# Side-chain substitutions in a minibinder against a fungal HIT domain-containing protein

Our target is a HIT domain-containing protein from fungi.

Target sequence: MAASCIFCKIIKGAIPSHKLYETELTYSFLDISPLSTGHLVIPKAHAQYLHEVPDESLADLLPVAKKIASAIGAKNYNVLQNNGRLAHQAVDHAHFHIIPKPNDAEGLGVGWPMQIRSEDELKAAKDAIIAKINH

Starting minibinder sequence: ESFDELAKKFVKEMVEKAENPEILKKKKEFFEKIPEGELTLLESDVRKEPGFYSVVVIFYVKKGIGIIPFVFPVKSEEAAKLAKERIEELKKLQ

Co-folded model of the target and the binder:
């Protein structure tokens, strides 16, 4: 737990929230903002980025996300984790949004810039990544 | 000028200066409808990133019992400096 983190304060009850569900490792609550989040599922362990969250905390997150998504009853939805300021992470505590897509006008849009890479560029990217993973 | 009025003015200014303002437009509209006296500023951060500045403000809505985080990516140092000045004005009113 980090004393200055607003999500850590929410987890311990220092800042009120609309709590949905809680495990030993995971906390879930409502976000009232309609566009940045819907339903949040966060690790209790404080880590800024996904890749800094302990593996045992990560293992608990998706079962909780599944439970929340099922309880919402949304047929279509996104599970979104924004990692870093460029990716629109506002709170420096890793968190997962569950965002219902009930129609074309609500939820997330799909508007990424297309990137087209040659087969050589794809192979080079693949090889570089595999080398880092096996290092 | 009340805290809430300044906060809404600030968000409007920052949406206009941000990269990809369309993403922020609906969140701004939601924020503008929050009744007077509901808002406090929980956290703020202005940071230089590779190729841009990030302006983060996190508001709390008292009756709604929740937070509204904003991230405004801006390219100009001038916009980032203005954001810092507005954030300090907000802190003084709170």
């Amino acid at each position: 737990m980090a004393a200055s983190c607003i999500f850590c304060k929410i987890i311990k009850g220092a800042i009120p929230s609309h709590k949905l569900y809680e495990t030993e490792l995971t906390y879930s609550f409502l976000d009232i903002s309609p566009l940045s989040t819907g339903h949040l599922v966060i690790p209790k362990a404080h880590a800024q980025y996904l890749h800094e969250v302990p593996d045992e905390s990560l293992a608990d997150l998706l079962p909780v996300a599944k439970k929340i998504a099922s309880a919402i009853g949304a047929k279509n939805y996104n599970v979104l984790q924004n990692n870093g300021r460029l990716a629109h992470q506002a709170v420096d505590h890793a968190h997962f949004h569950i965002i219902p897509k009930p129609n074309d006008a609500e939820g997330l849009g799909v508007g990424w810039p297309m990137q087209i890479r040659s087969e050589d560029e794809l192979k080079a990217a693949k090889d570089a990544i595999i080398a880092k993973i096996n290092h | 000028e009340s805290f809430d009025e300044l906060a809404k003015k600030f968000v409007k200014e920052m949406v206009e200066k941000a990269e990809n303002p369309e993403i922020l437009k609906k969140k701004k509209e939601f924020f503008e409808k929050i009744p007077e006296g509901e808002l406090t500023l929980l956290e703020s951060d202005v940071r230089k990133e590779p190729g841009f500045y990030s302006v983060v403000v996190i508001f709390y809505v008292k009756k709604g019992i929740g937070i509204i985080p904003f991230v405004f990516p801006v390219k100009s140092e001038e916009a980032a400096k203005l954001a810092k000045e507005r954030i300090e004005e907000l802190k003084k009113l709170q």

Every structure and binding effect I describe comes from computational prediction, not from laboratory measurement.

## Ile65 to Ser

We begin with the starting design as the current lead. Ile65, on the binder's third strand, lies against the target loop of Pro16, Ser17 and His18. The Ile65 to Ser variant is classified as neutral for predicted affinity, so the lead stays.

Serine only grazes that loop, and binder Glu49 loses contact with target Arg85. I infer that close packing at position 65 contributes little.

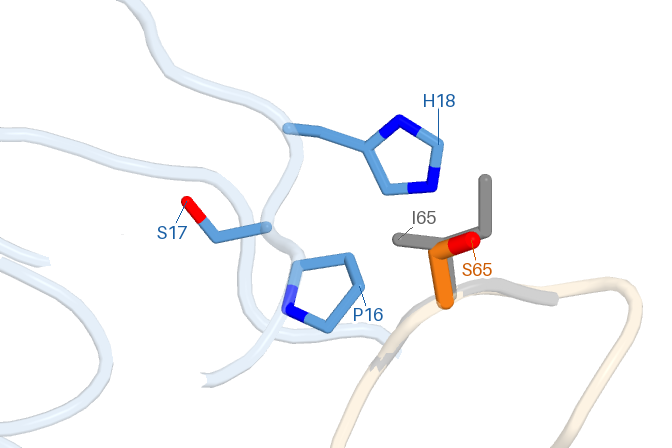
Ile65 to Ser, with the old side chain in gray, the new one in orange, and target Pro16, Ser17 and His18 in blue. Each close-up shows one of several predicted models, with close polar atoms joined by dashes; the text follows the consensus of the predictions, so the two can differ.

## Ser54 to Asp

Ser54, on the binder's second strand, rests against target Arg85 and hydrogen-bonds to it. If we introduce aspartate, the predicted verdict is impaired binding, and we keep serine.

You might expect an acid to pair with arginine, but Asp54 hardly engages it. Binder Asp45 also loses its salt bridge to Arg85, while binder Glu49 and Val56 lose contact with target Arg85 and Ala90, respectively. The added charge may disturb an arrangement that already suits the arginine.

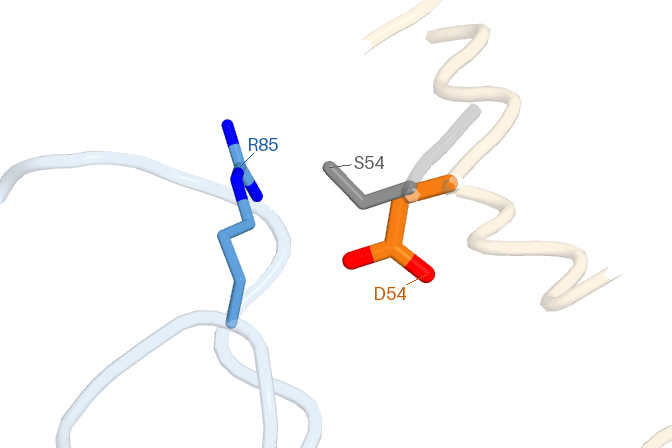
Ser54 to Asp, shown with target Arg85.

## Lys27 to Trp

Lys27, in the binder's second helix, has only glancing contact with target Ser33 and Leu35. In our computational screen, Lys27 to Trp is predicted to weaken binding greatly, so lysine stays.

The model cannot place this variant on the target reliably, which leaves no contacts to interpret. Perhaps the bulky ring does not fit where a flexible lysine does, but that is a guess.

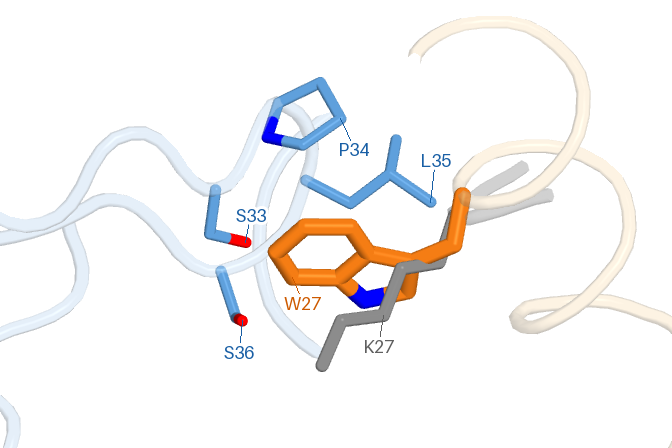
Lys27 to Trp, shown with target Ser33, Pro34, Leu35 and Ser36.

## Pro73 to Leu

Back on the binder's third strand, Pro73 touches target His88. In this model, Pro73 to Leu appears to leave the binder better at binding, and the variant becomes the current lead.

Leucine reaches target Leu86 as well as His88. Binder Ile23 also meets His88, although binder Glu49 leaves target Arg85. The longer hydrophobic side chain probably covers this loop better, and removing proline may help the strand too.

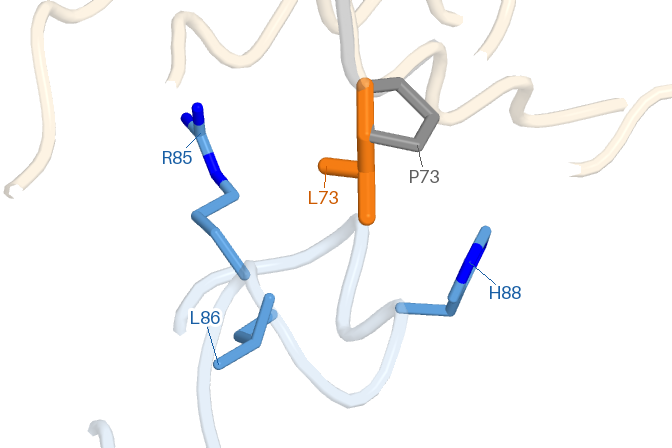
Pro73 to Leu, beside target Arg85, Leu86 and His88.

## Val71 to Leu

Nearby on that strand, binder Val71 sits against target His88 and Ala90. The Val71 to Leu substitution seems to help predicted binding, so we carry it forward with Leu73.

Leucine keeps those partners and adds target Arg85. Meanwhile, binder Pro69 shifts from target Ala90 to Val91, and binder Ile58 loses target Ile6. The likely benefit is reach, since arginine has a hydrocarbon stem that offers a packing surface below its charged tip.

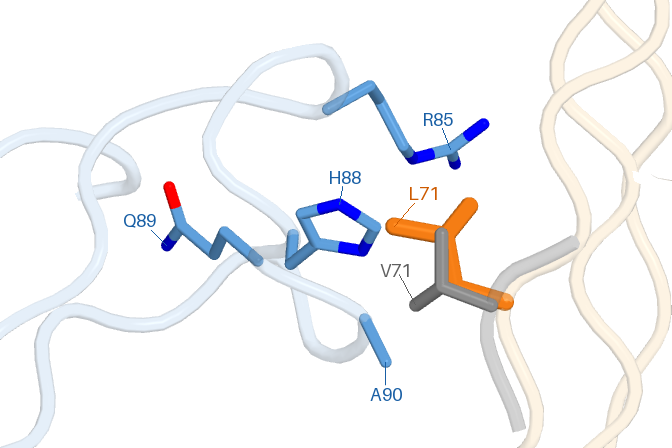
Val71 to Leu, beside target Arg85, His88, Gln89 and Ala90.

## Gly64 to Leu

Gly64, in the binder loop before the third strand, makes a backbone hydrogen bond to target His18. The way I read the prediction, Gly64 to Leu is a gain for binding. It joins Leu71 and Leu73 in the current lead.

The hydrogen bond survives, and the new side chain settles against target Ile32. Covering that hydrophobic residue, which glycine has no side chain to do, plausibly explains the gain.

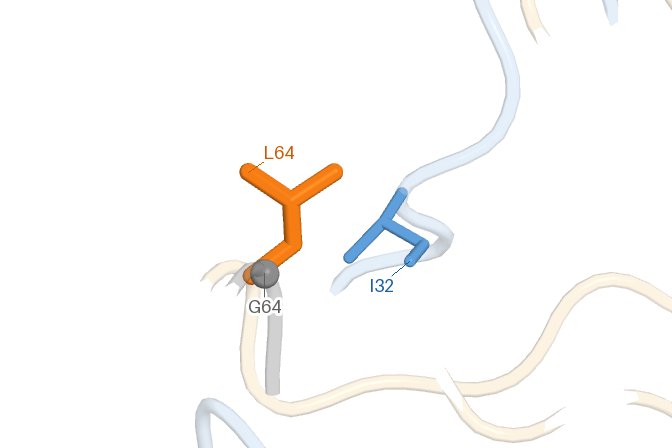
Gly64 to Leu, shown with target Ile32.

## Ile68 to Met

Ile68, on the binder's third strand, also contacts target Ile32. The Ile68 to Met variant falls in the neutral class for computed affinity and is not carried forward.

Methionine keeps the same partner. Binder Tyr60 gains a hydrogen bond to the backbone of target Pro16, and binder Ile67 reaches target Ile10, without evident benefit. Either hydrophobic side chain apparently serves here.

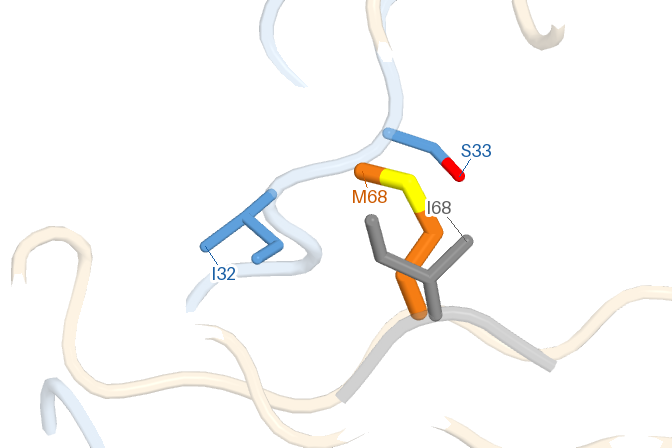
Ile68 to Met, beside target Ile32 and Ser33.

## Leu73 to Phe

In the current lead, binder Leu73 rests on target Leu86. If phenylalanine goes in, the predicted verdict for binding is essentially no change, so leucine remains.

The ring spans target Arg85, Leu86 and His88, but binder Ser54 loses its packing against Arg85, and binder Leu71 loses target Ala90. Gains and losses may cancel, so a wider footprint need not make a better design.

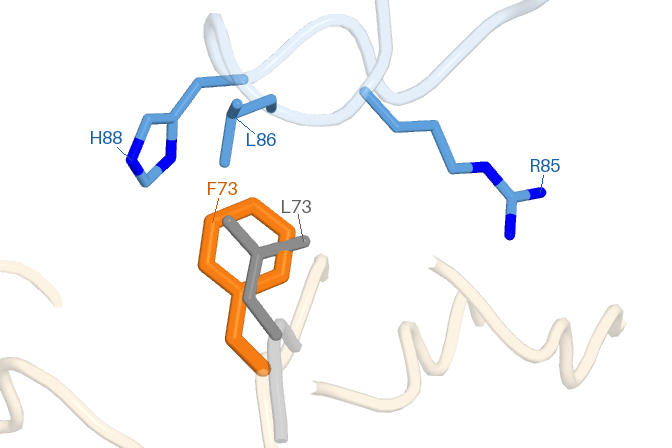
Leu73 to Phe, shown with target Arg85, Leu86 and His88.

## Ile65 to Val

Binder Ile65 still lies along target Pro16, Ser17 and His18. Our screen predicts that Ile65 to Val leaves binding about the same, and we keep isoleucine.

Valine is a carbon smaller yet touches the same residues. Together with the serine result, this suggests that the position tolerates smaller side chains, polar or not.

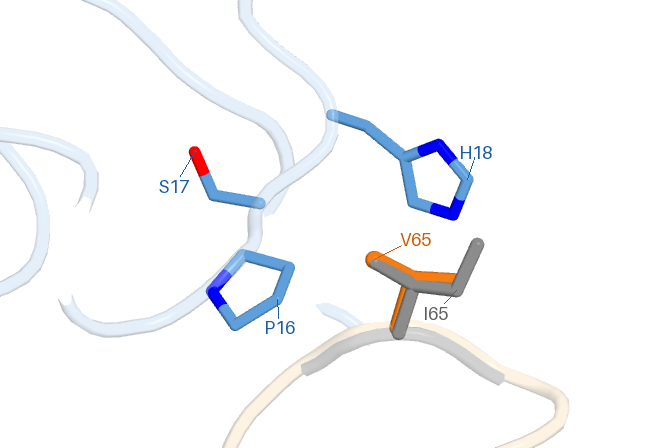
Ile65 to Val, beside target Pro16, Ser17 and His18.

## Glu43 to Leu

On the binder's first strand, Glu43 leans against target Ile6, a helix residue. In this model, Glu43 to Leu appears to leave the binder no better or worse at binding, so the lead is unchanged.

Leucine looks like a more natural partner for isoleucine, but it simply preserves the contact. The carbon portion of glutamate may already supply what packing is available.

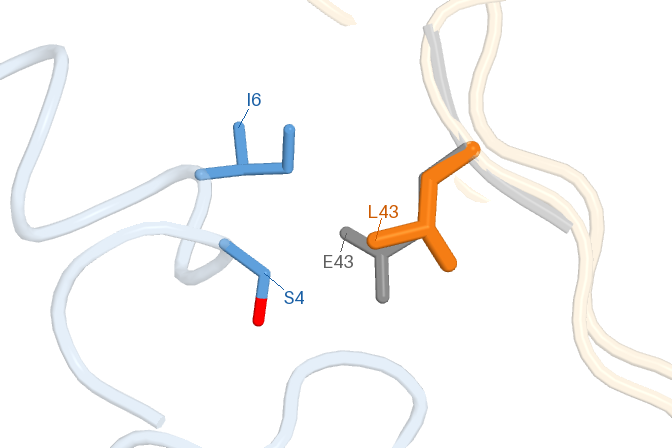
Glu43 to Leu, shown with target Ser4 and Ile6.

## Ile67 to Ser

Ile67, on the binder's third strand, nestles against Ile6 and Phe7 of that target helix. The Ile67 to Ser substitution seems to hurt modelled binding, and we set it aside.

Serine only skims target Ile6 and Ile32 and no longer meets Phe7. Binder Tyr60 trades its packing against target Pro16 for a hydrogen bond to that residue's backbone. A small polar group probably leaves the helix's hydrophobic patch poorly covered. Notice that the same substitution is tolerated at position 65.

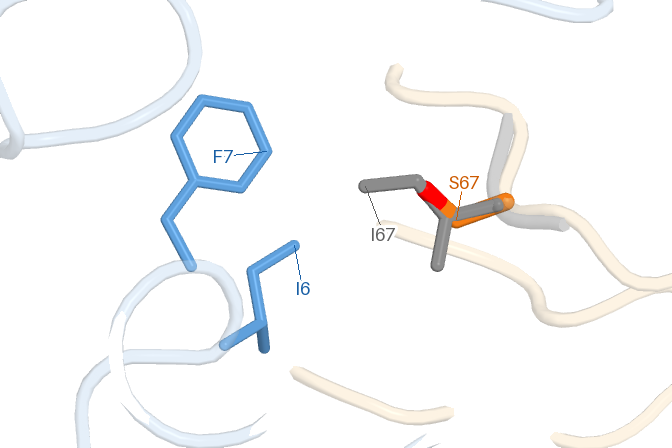
Ile67 to Ser, beside target Ile6 and Phe7.

## Phe52 to Tyr

Phe52, on the binder's second strand, contacts target Leu86. As I see the prediction, Phe52 to Tyr is a non-event for binding, and phenylalanine stays.

Tyrosine holds the Leu86 contact, and binder Arg47 now lies against target Arg85. The added hydroxyl finds no hydrogen-bond partner on the target, which may be why it matters so little.

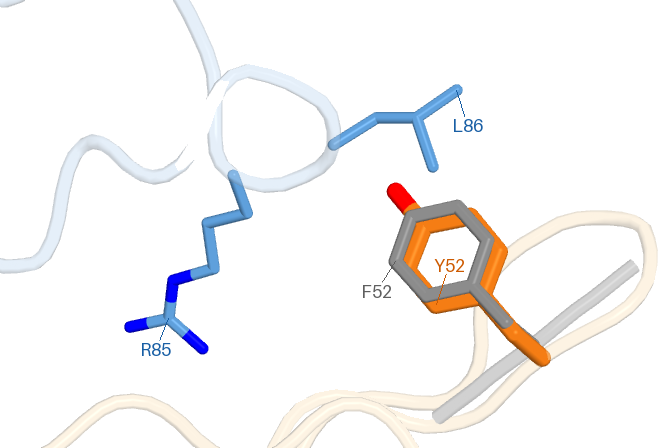
Phe52 to Tyr, shown with target Arg85 and Leu86.

## Gly66 to Leu

Gly66, on the binder's third strand, just brushes target Ile32. The computed classification for Gly66 to Leu is affinity-reducing, so we retain glycine.

Leucine reaches target His18, and binder Ile67 gains target Ile10. However, binder Val61 and Leu64 both come away from Ile32, and binder Tyr60 loses target Pro16. I suspect the added bulk displaces its neighbors. A glycine at an interface does not always mark room to fill.

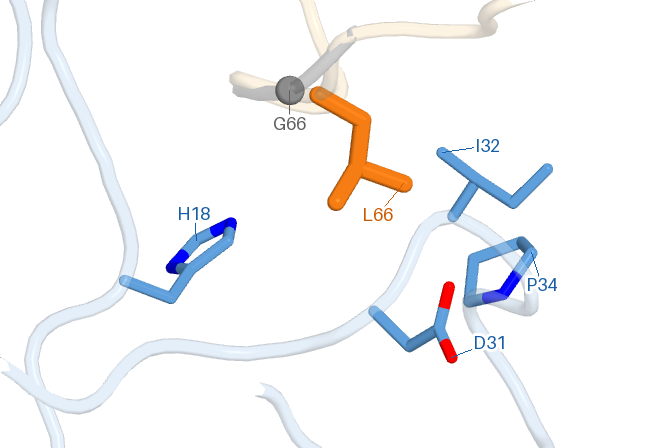
Gly66 to Leu, among target His18, Asp31, Ile32 and Pro34.

## Phe52 to Ser

We return to binder Phe52 and its contact with target Leu86. If serine replaces it, the model's verdict is no real change in binding, and the current lead stands.

Serine scarcely reaches Leu86, but binder Glu49 and Pro50 now touch that residue. They may compensate, or the ring may contribute little anyway. Either reading also fits the tyrosine result.

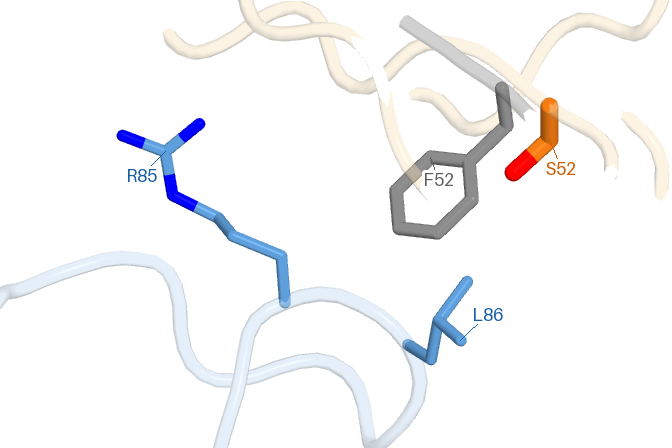
Phe52 to Ser, beside target Arg85 and Leu86.

## Ile23 to Gly

Ile23, in the binder's second helix, lies against target His88. In our screen, Ile23 to Gly is predicted to leave binding roughly unchanged, and we do not adopt it.

Glycine makes no lasting contact with the target, while binder Tyr60 gains a hydrogen bond to the backbone of target Pro16. The Ile23 contact looks dispensable, perhaps because binder Leu71 also covers His88.

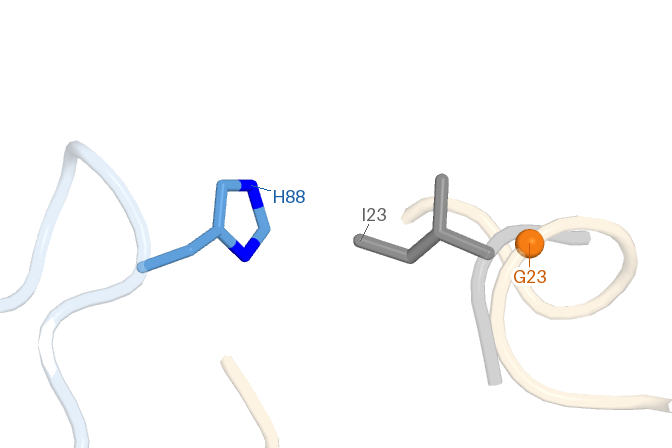
Ile23 to Gly, shown with target His88.

## Leu71 to Phe

Binder Leu71 touches target Arg85, His88 and Ala90. In this model, Leu71 to Phe appears to leave the binder worse at binding, so leucine stays.

The ring keeps those partners and adds target Gln89. Elsewhere, though, binder Leu42, Glu43 and Ile67 all lose target Ile6, with Leu42 moving to target Ile15. My inference is that phenylalanine tilts the binder away from the target helix. Valine seems too short here, and phenylalanine too large.

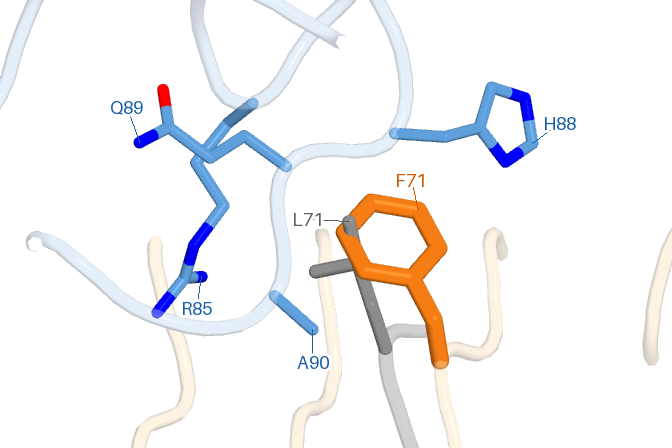
Leu71 to Phe, beside target Arg85, His88, Gln89 and Ala90.

## Leu64 to Phe

In its binder loop, Leu64 contacts target Ile32 and hydrogen-bonds through its backbone to target His18. The Leu64 to Phe substitution seems to do nothing appreciable to predicted binding, and we keep leucine.

Phenylalanine preserves both interactions. Set beside glycine, this suggests that a hydrophobic group reaching Ile32 matters more than its exact shape.

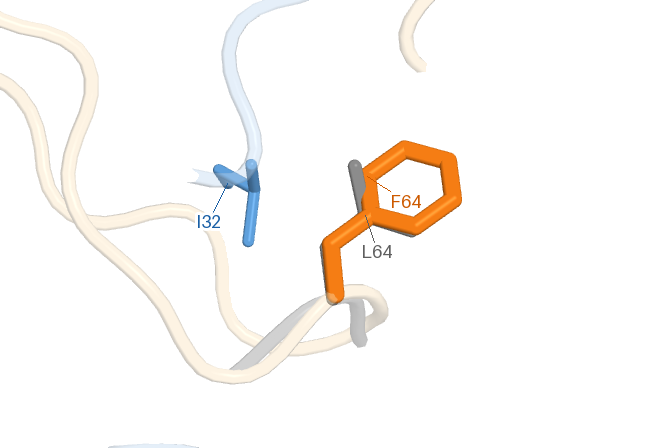
Leu64 to Phe, shown with target Ile32.

## Arg47 to Trp

Arg47, on the binder's first strand, forms a salt bridge with target Asp92 while sitting near the like charge of target Arg85. The way I see it, Arg47 to Trp is a predicted loss for binding, so arginine remains.

Tryptophan gives up the salt bridge and makes only faint contact with Arg85. Binder Ser54 loses its hydrogen bond to Arg85, and binder Val56 loses its packing there. Disrupting this network probably costs more than any relief of charge repulsion returns.

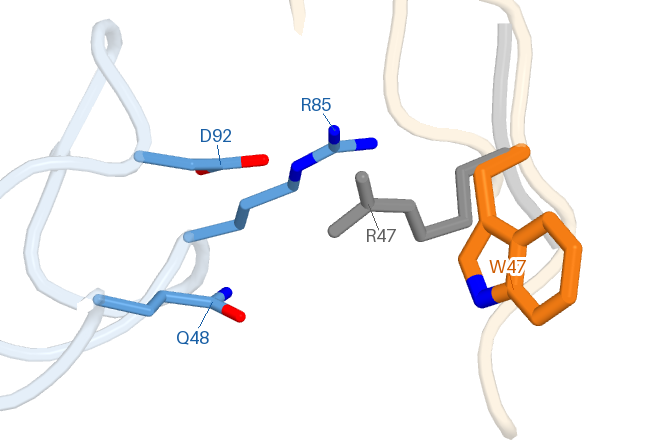
Arg47 to Trp, among target Gln48, Arg85 and Asp92.

## Gly64 to Leu, Val71 to Leu and Pro73 to Leu together

The best design in the series carries these three substitutions. Its predicted binding is far better than that of the starting design, and its interface is modelled with confidence.

Final sequence: ESFDELAKKFVKEMVEKAENPEILKKKKEFFEKIPEGELTLLESDVRKEPGFYSVVVIFYVKKLIGIIPFLFLVKSEEAAKLAKERIEELKKLQ

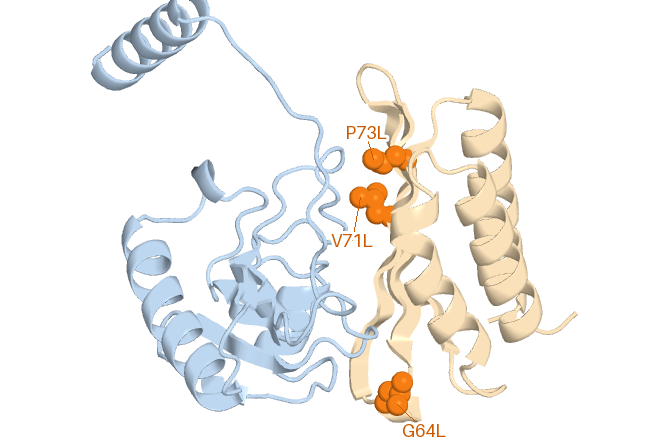
The whole final complex, with the target in pale blue, the binder in pale orange, and the substituted side chains Leu64, Leu71 and Leu73 as orange spheres.

So what does this target want from a binder? The predictions favor hydrophobic side chains of suitable size along the binder's third strand and the loop before it. Binder Ile67 covers target Ile6 and Phe7, and leucine or phenylalanine at binder position 64 covers target Ile32. Against the target loop from Arg85 to Ala90, binder position 71 does best with leucine, while position 73 accepts leucine or phenylalanine.

They also favor preserving the polar network beside that surface, where binder Asp45 and Ser54 engage target Arg85, and binder Arg47 pairs with target Asp92. Asp45 is never substituted, so its role rests on the modelled contacts alone. Binder positions 23, 43, 52, 65 and 68 tolerate the replacements tried, with no clear benefit.

On the binder, the predictions argue against aspartate at 54, serine at 67, leucine in place of Gly66, phenylalanine at 71, and tryptophan at 47 or, especially, 27. They favor added hydrophobic reach where the binder can still stay seated against target Ile6, Ile32 and Arg85.